The target is a SnoaL-like domain-containing protein from Actinomycetes, and the sequence here may be just one domain of it. Its binding site is a face of beta strands bordered by loops, and the starting design is a 74-residue minibinder that lays two helices against it.

Target sequence: MATPVTSLDQLNLAFADRFNARDLDGLMALNVDDVVFVPAPGQPVQGEAAVRGALEQFLGLNLPISMVVRHVFQSGSTSLAIADWTITGTGPDGSEIALAGTTADVAAYDEEHGWRYVIDNPFGTA

Starting binder sequence: MSELEQIIENYRRYIEDNRRTVAEYREELEELKESGDESYEEKIEQLEKDIKATELAIKNAEAELAALEAELAQ

Modelled complex:
């Protein structure tokens, strides 16, 4: 069981760290059960199997994510994070890969699980 | 709007958004370089890296958009 994130400014860092460790179970632990994930501009998926499958595709690139948090806004137990991210390099088949975006991520806090994404939208300004 | 047309519009917005991000990065980069303050050296290097990555991502997205537009025309 992955360690809960109890400090809001650590949520996006925890995502990046777990992504870069290729820790799919750890990434899923950062999500609420019914998280909405947007793996392509304006194309949401929901439900554990769909979200897990979409994350697996990003992890399958076998490239690190670089993430720089722009803003984090909090209202009680709800938050919104805006972060710029990139995934670049040479993919497993030798192709050059470049993905980039700016998130609009909504997270919620509870004492049992800490901060977790409710909406994980890497294309949040699109 | 058809589903394909909506996907095309989403890609256009994504490309436009990343172009604005690059413009903002370039503006910040210019300001930091003009400051002459060596304490910004790491930030400057990070901005240069992010600009390159984002410009390449725009180019890749433009190629994908062109393919989608060709599909719609069929």
């Amino acid at each position: 069981m992955a360690t809960p994130v109890t400090s809001l400014d650590q949520l996006n860092l925890a995502f990046a760290d777990r992504f870069n460790a290729r820790d799919l179970d750890g990434l899923m632990a950062l999500n609420v059960d019914d998280v909405v994930f947007v793996p392509a501009p304006g194309q949401p998926v929901q439900g554990e199997a769909a979200v897990r499958g979409a994350l697996e595709q990003f992890l399958g690139l076998n490239l690190p994510i670089s993430m720089v948090v722009r803003h984090v806004f909090q209202s009680g137990s709800t938050s919104l994070a805006i972060a710029d991210w990139t995934i670049t390099g040479t993919g497993p088949d030798g192709s050059e890969i470049a993905l980039a975006g700016t998130t609009a991520d909504v997270a919620a806090y509870d004492e049992e699980h800490g901060w977790r994404y409710v909406i994980d939208n890497p294309f949040g300004t699109a | 709007m058809s589903e394909l047309e909506q996907i095309i519009e989403n890609y256009r917005r994504y490309i436009e958004d990343n172009r604005r991000t690059v413009a903002e990065y370039r503006e910040e980069l210019e300001e930091l370089k003009e400051s002459g303050d060596e304490s910004y050296e790491e930030k400057i290097e990070q901005l240069e890296k992010d600009i390159k990555a984002t410009e390449l991502a725009i180019k890749n997205a433009e190629a994908e958009l062109a393919a989608l537009e060709a599909e719609l025309a069929q």

All structures and binding outcomes here are computed by a model, and none is measured in the laboratory. Each candidate is made from, and compared with, the best design so far, called the parent.

Problem: Binder N10 rests against target loop residue P41 and hydrogen-bonds to its backbone, while binder D17, also in helix 1, touches target T125. What consequence do N10->A and D17->N have for predicted binding?

Solution: Predicted binding becomes far weaker, and the starting design remains the parent. The model cannot place this candidate reliably. Alanine gives up a side-chain hydrogen bond and asparagine gives up a charge, but there are no contacts to show what causes the drop.

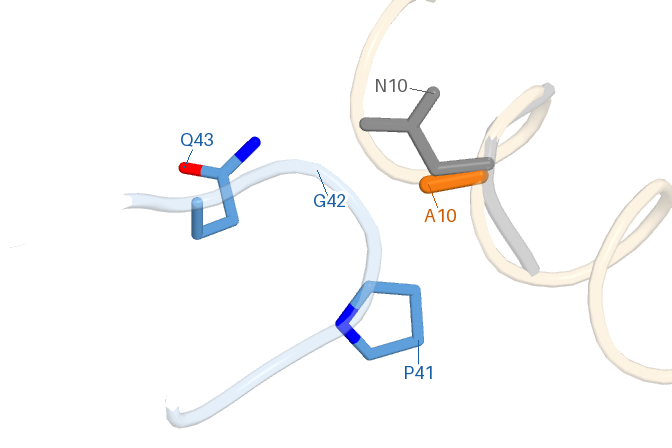
N10->A on the parent's pose near target P41, G42 and Q43, with the old side chain gray, the new one orange and target residues blue. Dashes in these pictures mark polar contacts in a single prediction; the discussion ignores those that don't recur across predictions.

Problem: Binder Y14 in helix 1 lies against target P41, A100 and F123 and hydrogen-bonds to the A100 backbone. Does Y14->H, together with N10->A beside target P41, weaken or strengthen the modelled association?

Solution: It strengthens the modelled association greatly, and both substitutions pass into the new parent. Binder A10 still touches P41, and H14 touches P41 and F123. Further along the helix, binder N18 gains a hydrogen bond to the target A100 backbone, and binder T21 gains one to target R70. Smaller side chains may let the helix settle closer, though neither substitution can be credited alone.

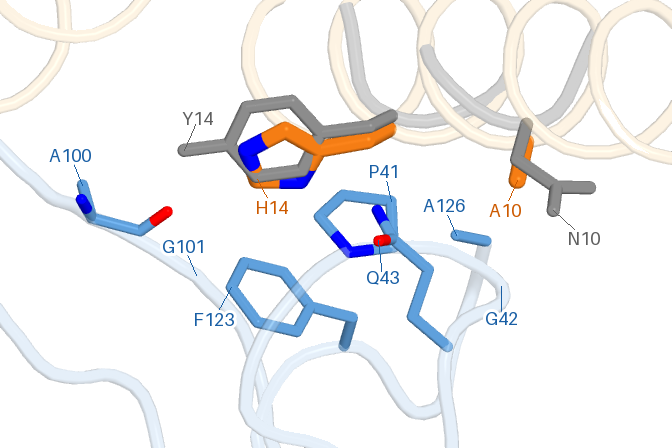
Y14->H and N10->A near target P41, A100 and F123.

Problem: In helix 1, binder I7 contacts target Q43, and binder Y25 hydrogen-bonds to target D84. What would you expect from I7->T with Y25->P?

Solution: Expect much weaker binding, so the parent stays. T7 only grazes target P41 and Q43, and P25 makes no lasting contact. Binder D17 now leans on target A126 but loses a hydrogen bond to its backbone, and the bonds from binder N18 and T21 vanish too. Proline may distort the helix, which would explain such widespread losses.

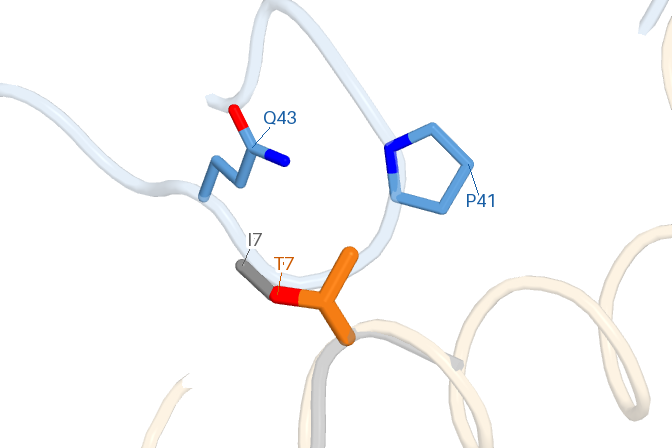
I7->T beside target P41 and Q43.

Problem: In helix 2, binder L56 lies on target E96 and A98, and binder A57 sits over target strand residues A98, L99 and A100. What do L56->Y and A57->Q do to predicted affinity?

Solution: They lower predicted affinity sharply and are discarded. No dependable pose emerges. Alanine lets a helix approach a strand closely, so glutamine may be too large here, although the tyrosine could also contribute.

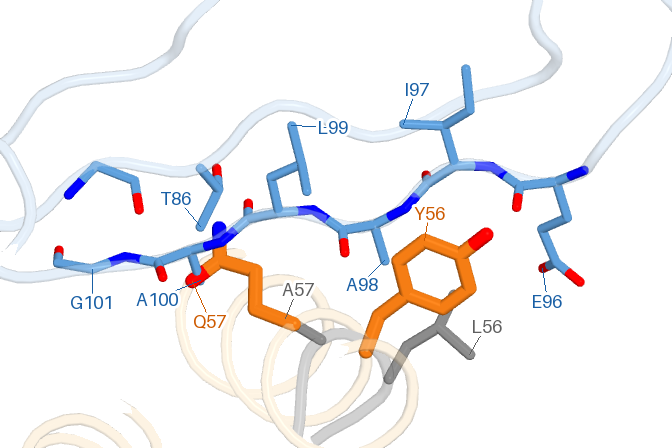
A57->Q and L56->Y on the parent's pose, near target T86 and the strand from E96 to G101.

Problem: Binder Y11 leans on target P41, and binder A57 faces target A98 to A100. How do Y11->M and A57->I affect predicted binding?

Solution: Predicted binding becomes much weaker, and the parent is kept. The candidate's placement is uncertain. Plausible causes are the loss of an aromatic ring against proline and the crowding of the strand by a branched side chain.

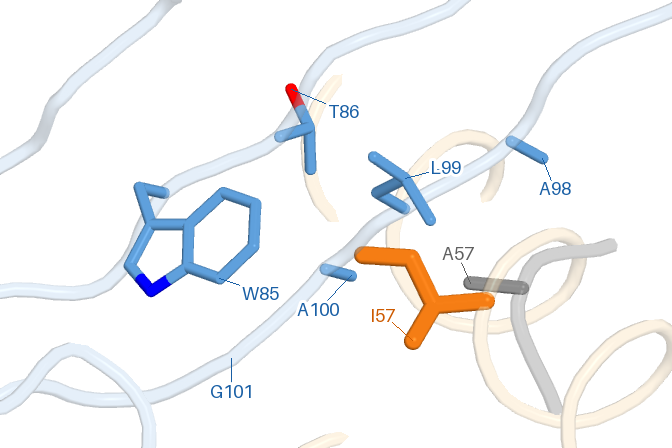
A57->I on the parent's pose, near target T86, A98, L99 and A100.

Problem: Binder D17 hydrogen-bonds to target T125 and the A126 backbone, and binder N18 to the target A100 backbone. Does the candidate with D17->G and N18->G weaken or strengthen the computed association?

Solution: It weakens the computed association greatly and is set aside. The binder adopts a different pose in which neither glycine keeps hold of the target. Glycine has no side chain to make these bonds, and two in a row probably loosen the helix.

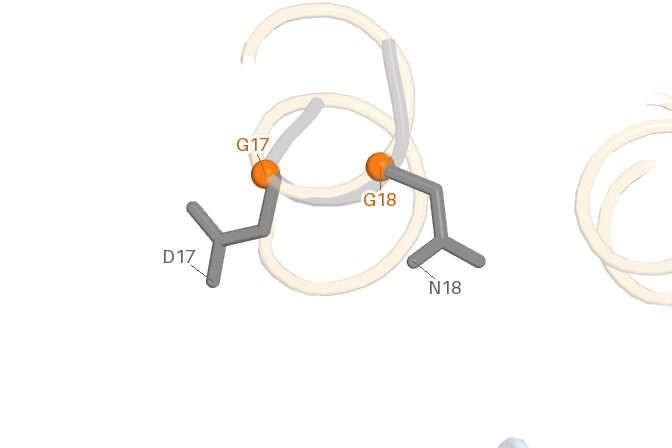
D17->G and N18->G, with the parent laid onto the candidate's pose.

Problem: Binder N18 bonds to the backbone of target A100, on the same strand that binder A57 covers. What would you expect if N18->M and A57->V were applied?

Solution: Expect far weaker binding, with no change of parent. The model finds no convincing arrangement. Methionine cannot reproduce the amide's hydrogen bond, and even valine may be too bulky at position 57, but the two effects cannot be separated.

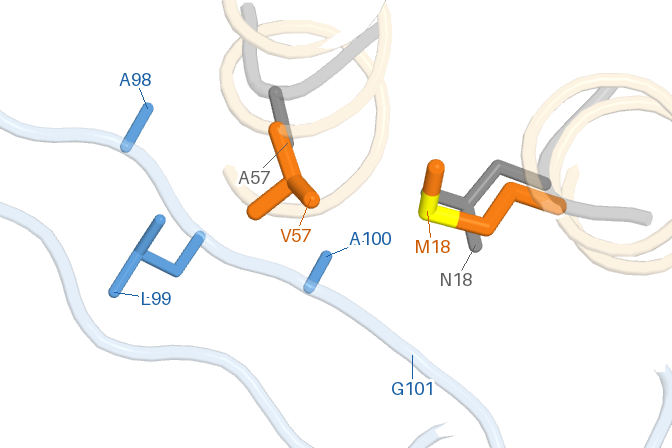
A57->V and N18->M on the parent's pose, along target A98 to G101.

Problem: Binder Y11 contacts target P41, while binder D50 in helix 2 only brushes target T86. What do Y11->V and D50->L do to modelled affinity?

Solution: They lower modelled affinity a great deal, and neither is kept. V11 has no stable contact, and L50 merely skims target V68 and T86. Valine is probably too short to replace the ring on P41, and leucine seems to offer little in return.

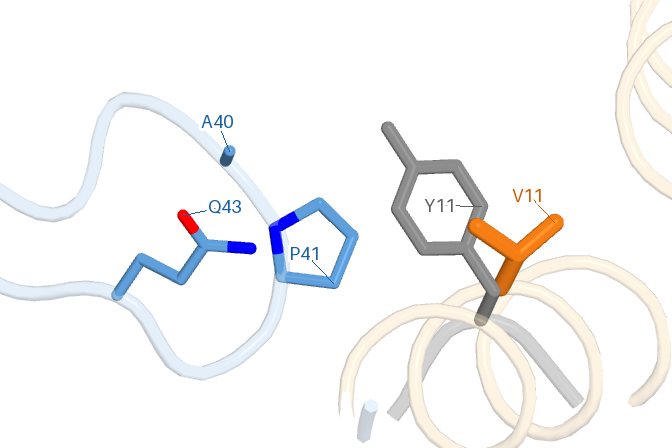
Y11->V near target A40, P41 and Q43.

Problem: Binder R13 lies against A126, the target's last residue, and binder Q46 makes glancing contact with target S66. What consequence do R13->K and Q46->E have for predicted binding?

Solution: Predicted binding becomes far weaker, so the parent stands. There is no trustworthy pose, and the old contacts do not explain so large an effect from such conservative substitutions.

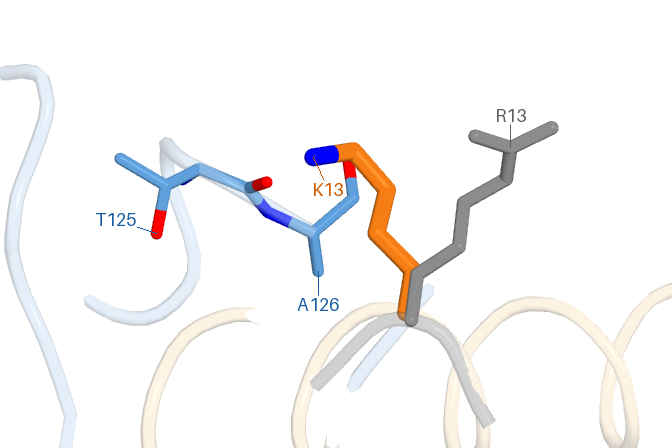
R13->K on the parent's pose, beside target T125 and A126.

Problem: Binder A10 touches target P41, and binder L56 touches target E96 and A98. Does combining A10->K with L56->M weaken or strengthen the modelled association?

Solution: It weakens the modelled association severely, and the candidate is dropped. The binder docks differently, with K10 hydrogen-bonding to the backbone of target V69 and R70, and M56 against target G89. A long, charged side chain may fit poorly beside P41. New hydrogen bonds need not mean improvement when the whole binder has moved.

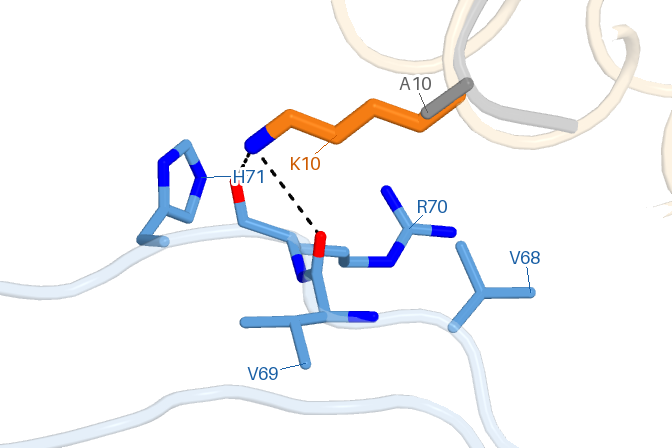
A10->K near target V68 to H71, with the parent laid onto the candidate's pose.

Problem: Binder D17 hydrogen-bonds to target T125 and A126, and binder T21 to target R70. What would you expect from D17->W with T21->Y?

Solution: Expect much weaker binding, leaving the parent in place. The model cannot settle on a bound position. Large rings probably fail to fit where short polar side chains form hydrogen bonds.

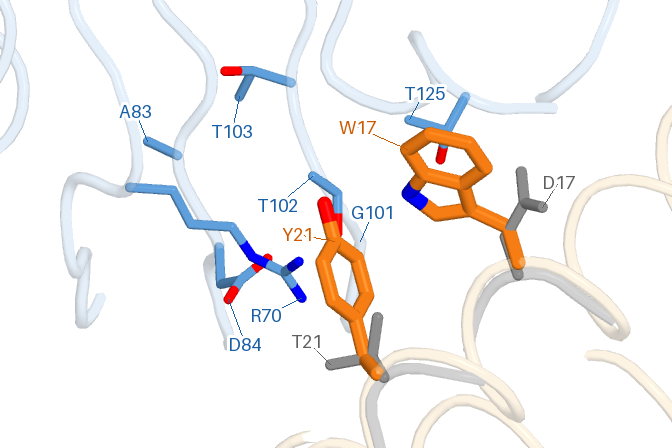
T21->Y and D17->W on the parent's pose, near target R70, D84, T102 and T125.

Problem: Binder T54 in helix 2 scarcely reaches target T86 and A100, while binder D17 bonds to target T125 and A126. What do D17->N and T54->F do to predicted affinity?

Solution: They raise predicted affinity, and this candidate becomes the parent. F54 packs against target T86, A100 and G101, while N17 hydrogen-bonds to both the side chain and backbone of T125. The ring probably fills space over small strand residues, though its share of the gain is not isolated. N10->A and D17->N fare badly as a pair in the starting design, yet both are now present, so their effect appears to depend on the surrounding sequence.

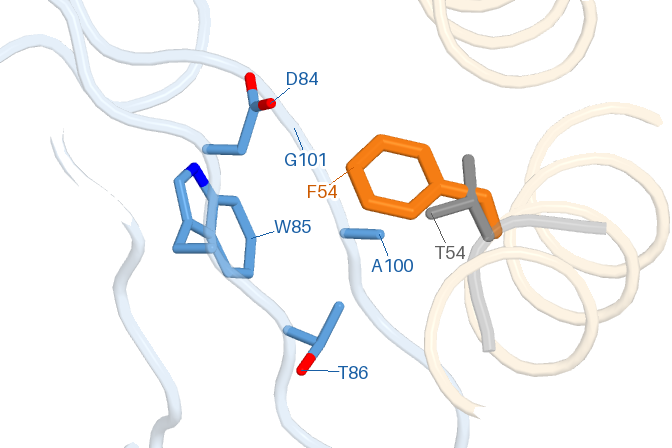
T54->F near target T86, A100 and G101.

Problem: In this parent, binder H14 touches target P41 and F123 and hydrogen-bonds to the A100 backbone, while binder N17 holds target T125. What follows for predicted binding from H14->E and N17->D?

Solution: Predicted binding becomes far weaker, and the parent is retained. In a new pose, E14 hydrogen-bonds to target S66 and the M67 backbone and touches V68, while D17 has no steady partner. Aspartate at 17 is tolerated in earlier parents, so the likelier cause is glutamate's charge in the largely nonpolar space by P41 and F123.

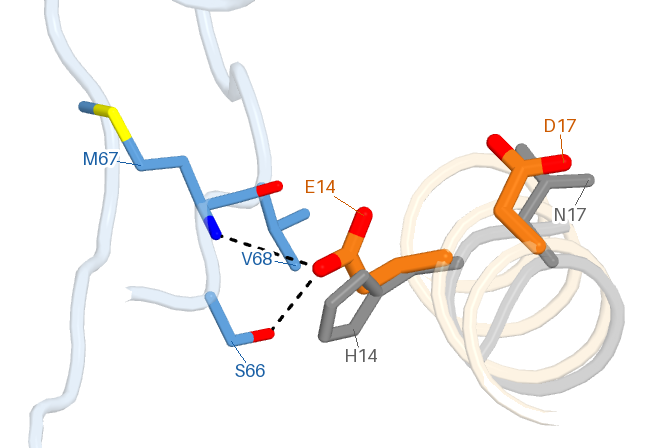
H14->E and N17->D with target S66, M67 and V68, the parent laid onto the candidate's pose.

Problem: Binder Y11 and H14 both contact target P41, and H14 also meets target F123 and A100. Does the candidate with Y11->I and H14->W weaken or strengthen the computed association?

Solution: It weakens the computed association greatly and is not carried forward. Its placement is unreliable. Tryptophan may overfill a space that accepts histidine or tyrosine, and isoleucine, like methionine and valine before it, removes the ring at position 11.

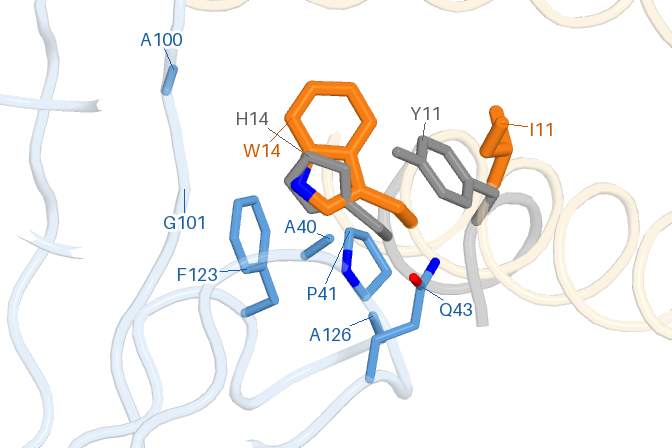
H14->W and Y11->I near target P41, A100 and F123.

Problem: Binder Q46 lightly brushes target S66, and binder L56 rests on target E96 and A98. What would you expect if Q46->I and L56->A were applied?

Solution: Expect roughly unchanged binding, and the parent stays. I46 makes no persistent contact, and A56 only grazes A98. Losing the leucine's packing costs little, which suggests that both positions are peripheral. It also points toward the partner substitutions as the likelier trouble in earlier candidates that alter 46 or 56.

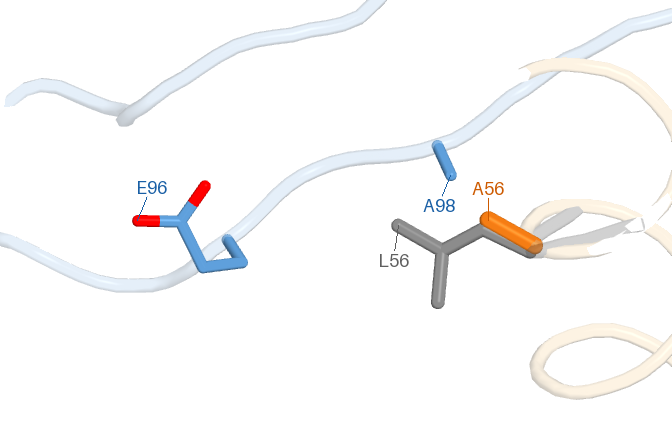
L56->A beside target E96 and A98.

Problem: Binder N17 hydrogen-bonds to target T125, and binder D50 is in marginal contact with target T86. What do N17->M and D50->Q do to modelled affinity?

Solution: They lower modelled affinity steeply and are discarded. The binder shifts, putting M17 against target P39, Q43 and V45, and Q50 against target L99. Losing the hydrogen bonds to T125 probably removes an anchor, consistent with the candidates carrying glycine or tryptophan at 17.

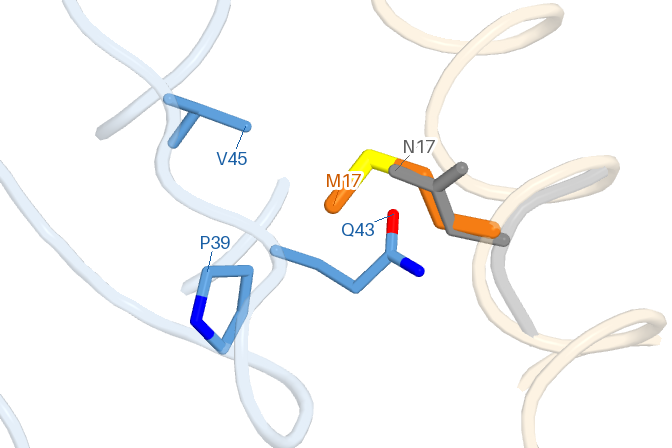
N17->M near target P39, Q43 and V45, with the parent laid onto the candidate's pose.

Problem: Binder E24 forms a salt bridge with target R70, and binder F54 covers target T86, A100 and G101. What consequence do E24->T and F54->L have for predicted binding?

Solution: Predicted binding becomes weaker, and the parent is kept. T24 has no stable contact, L54 just reaches A100, and binder H14 loses its hydrogen bond to the A100 backbone. The missing charge pair and the thinner packing may both contribute.

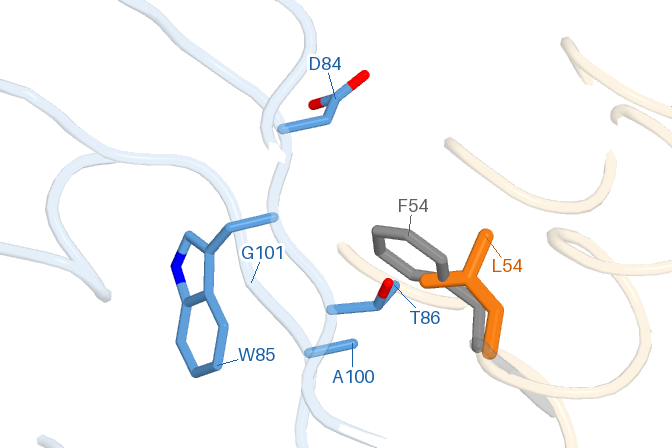
F54->L near target T86, A100 and G101.

The best design overall carries N10->A, Y14->H, D17->N and T54->F. It is predicted to bind far better than the starting design, and its interface is modelled with confidence.

Final binder sequence: MSELEQIIEAYRRHIENNRRTVAEYREELEELKESGDESYEEKIEQLEKDIKAFELAIKNAEAELAALEAELAQ

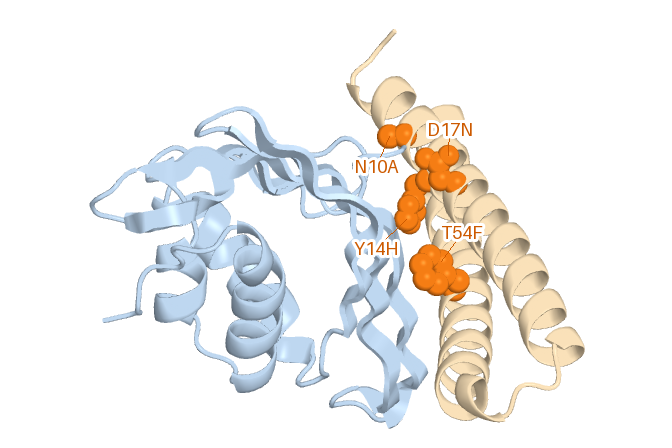
The whole final complex, with the target pale blue, the binder pale orange and the side chains that differ from the start as orange spheres.

The predictions favor a binder that fits closely around target P41 and lies flat along the strand from A98 to G101. Because every candidate carries two substitutions, the preferences at single positions are inferences. Around P41, the favored binder side chains are a small alanine at 10, an aromatic tyrosine at 11 and a compact histidine at 14, with R13 nearby on target A126.

The rest of helix 1 does best with matched polar groups. Position 17 takes a short hydrogen-bonding side chain for target T125, asparagine in the best design. Binder N18 pairs with the target A100 backbone, binder T21 and E24 with target R70, and binder Y25 with target D84. On helix 2, the predictions favor phenylalanine at 54 and alanine at 57, with N60 bonding to the target A98 backbone, while positions 46 and 56 allow some change.

The changes to avoid, as modelled, are added bulk at 57, lysine at 10, loss of the ring at 11 or 54, glutamate or tryptophan at 14, large side chains in place of the hydrogen-bonding ones at 17, 18 and 21, and glycine or proline along the binding face of helix 1.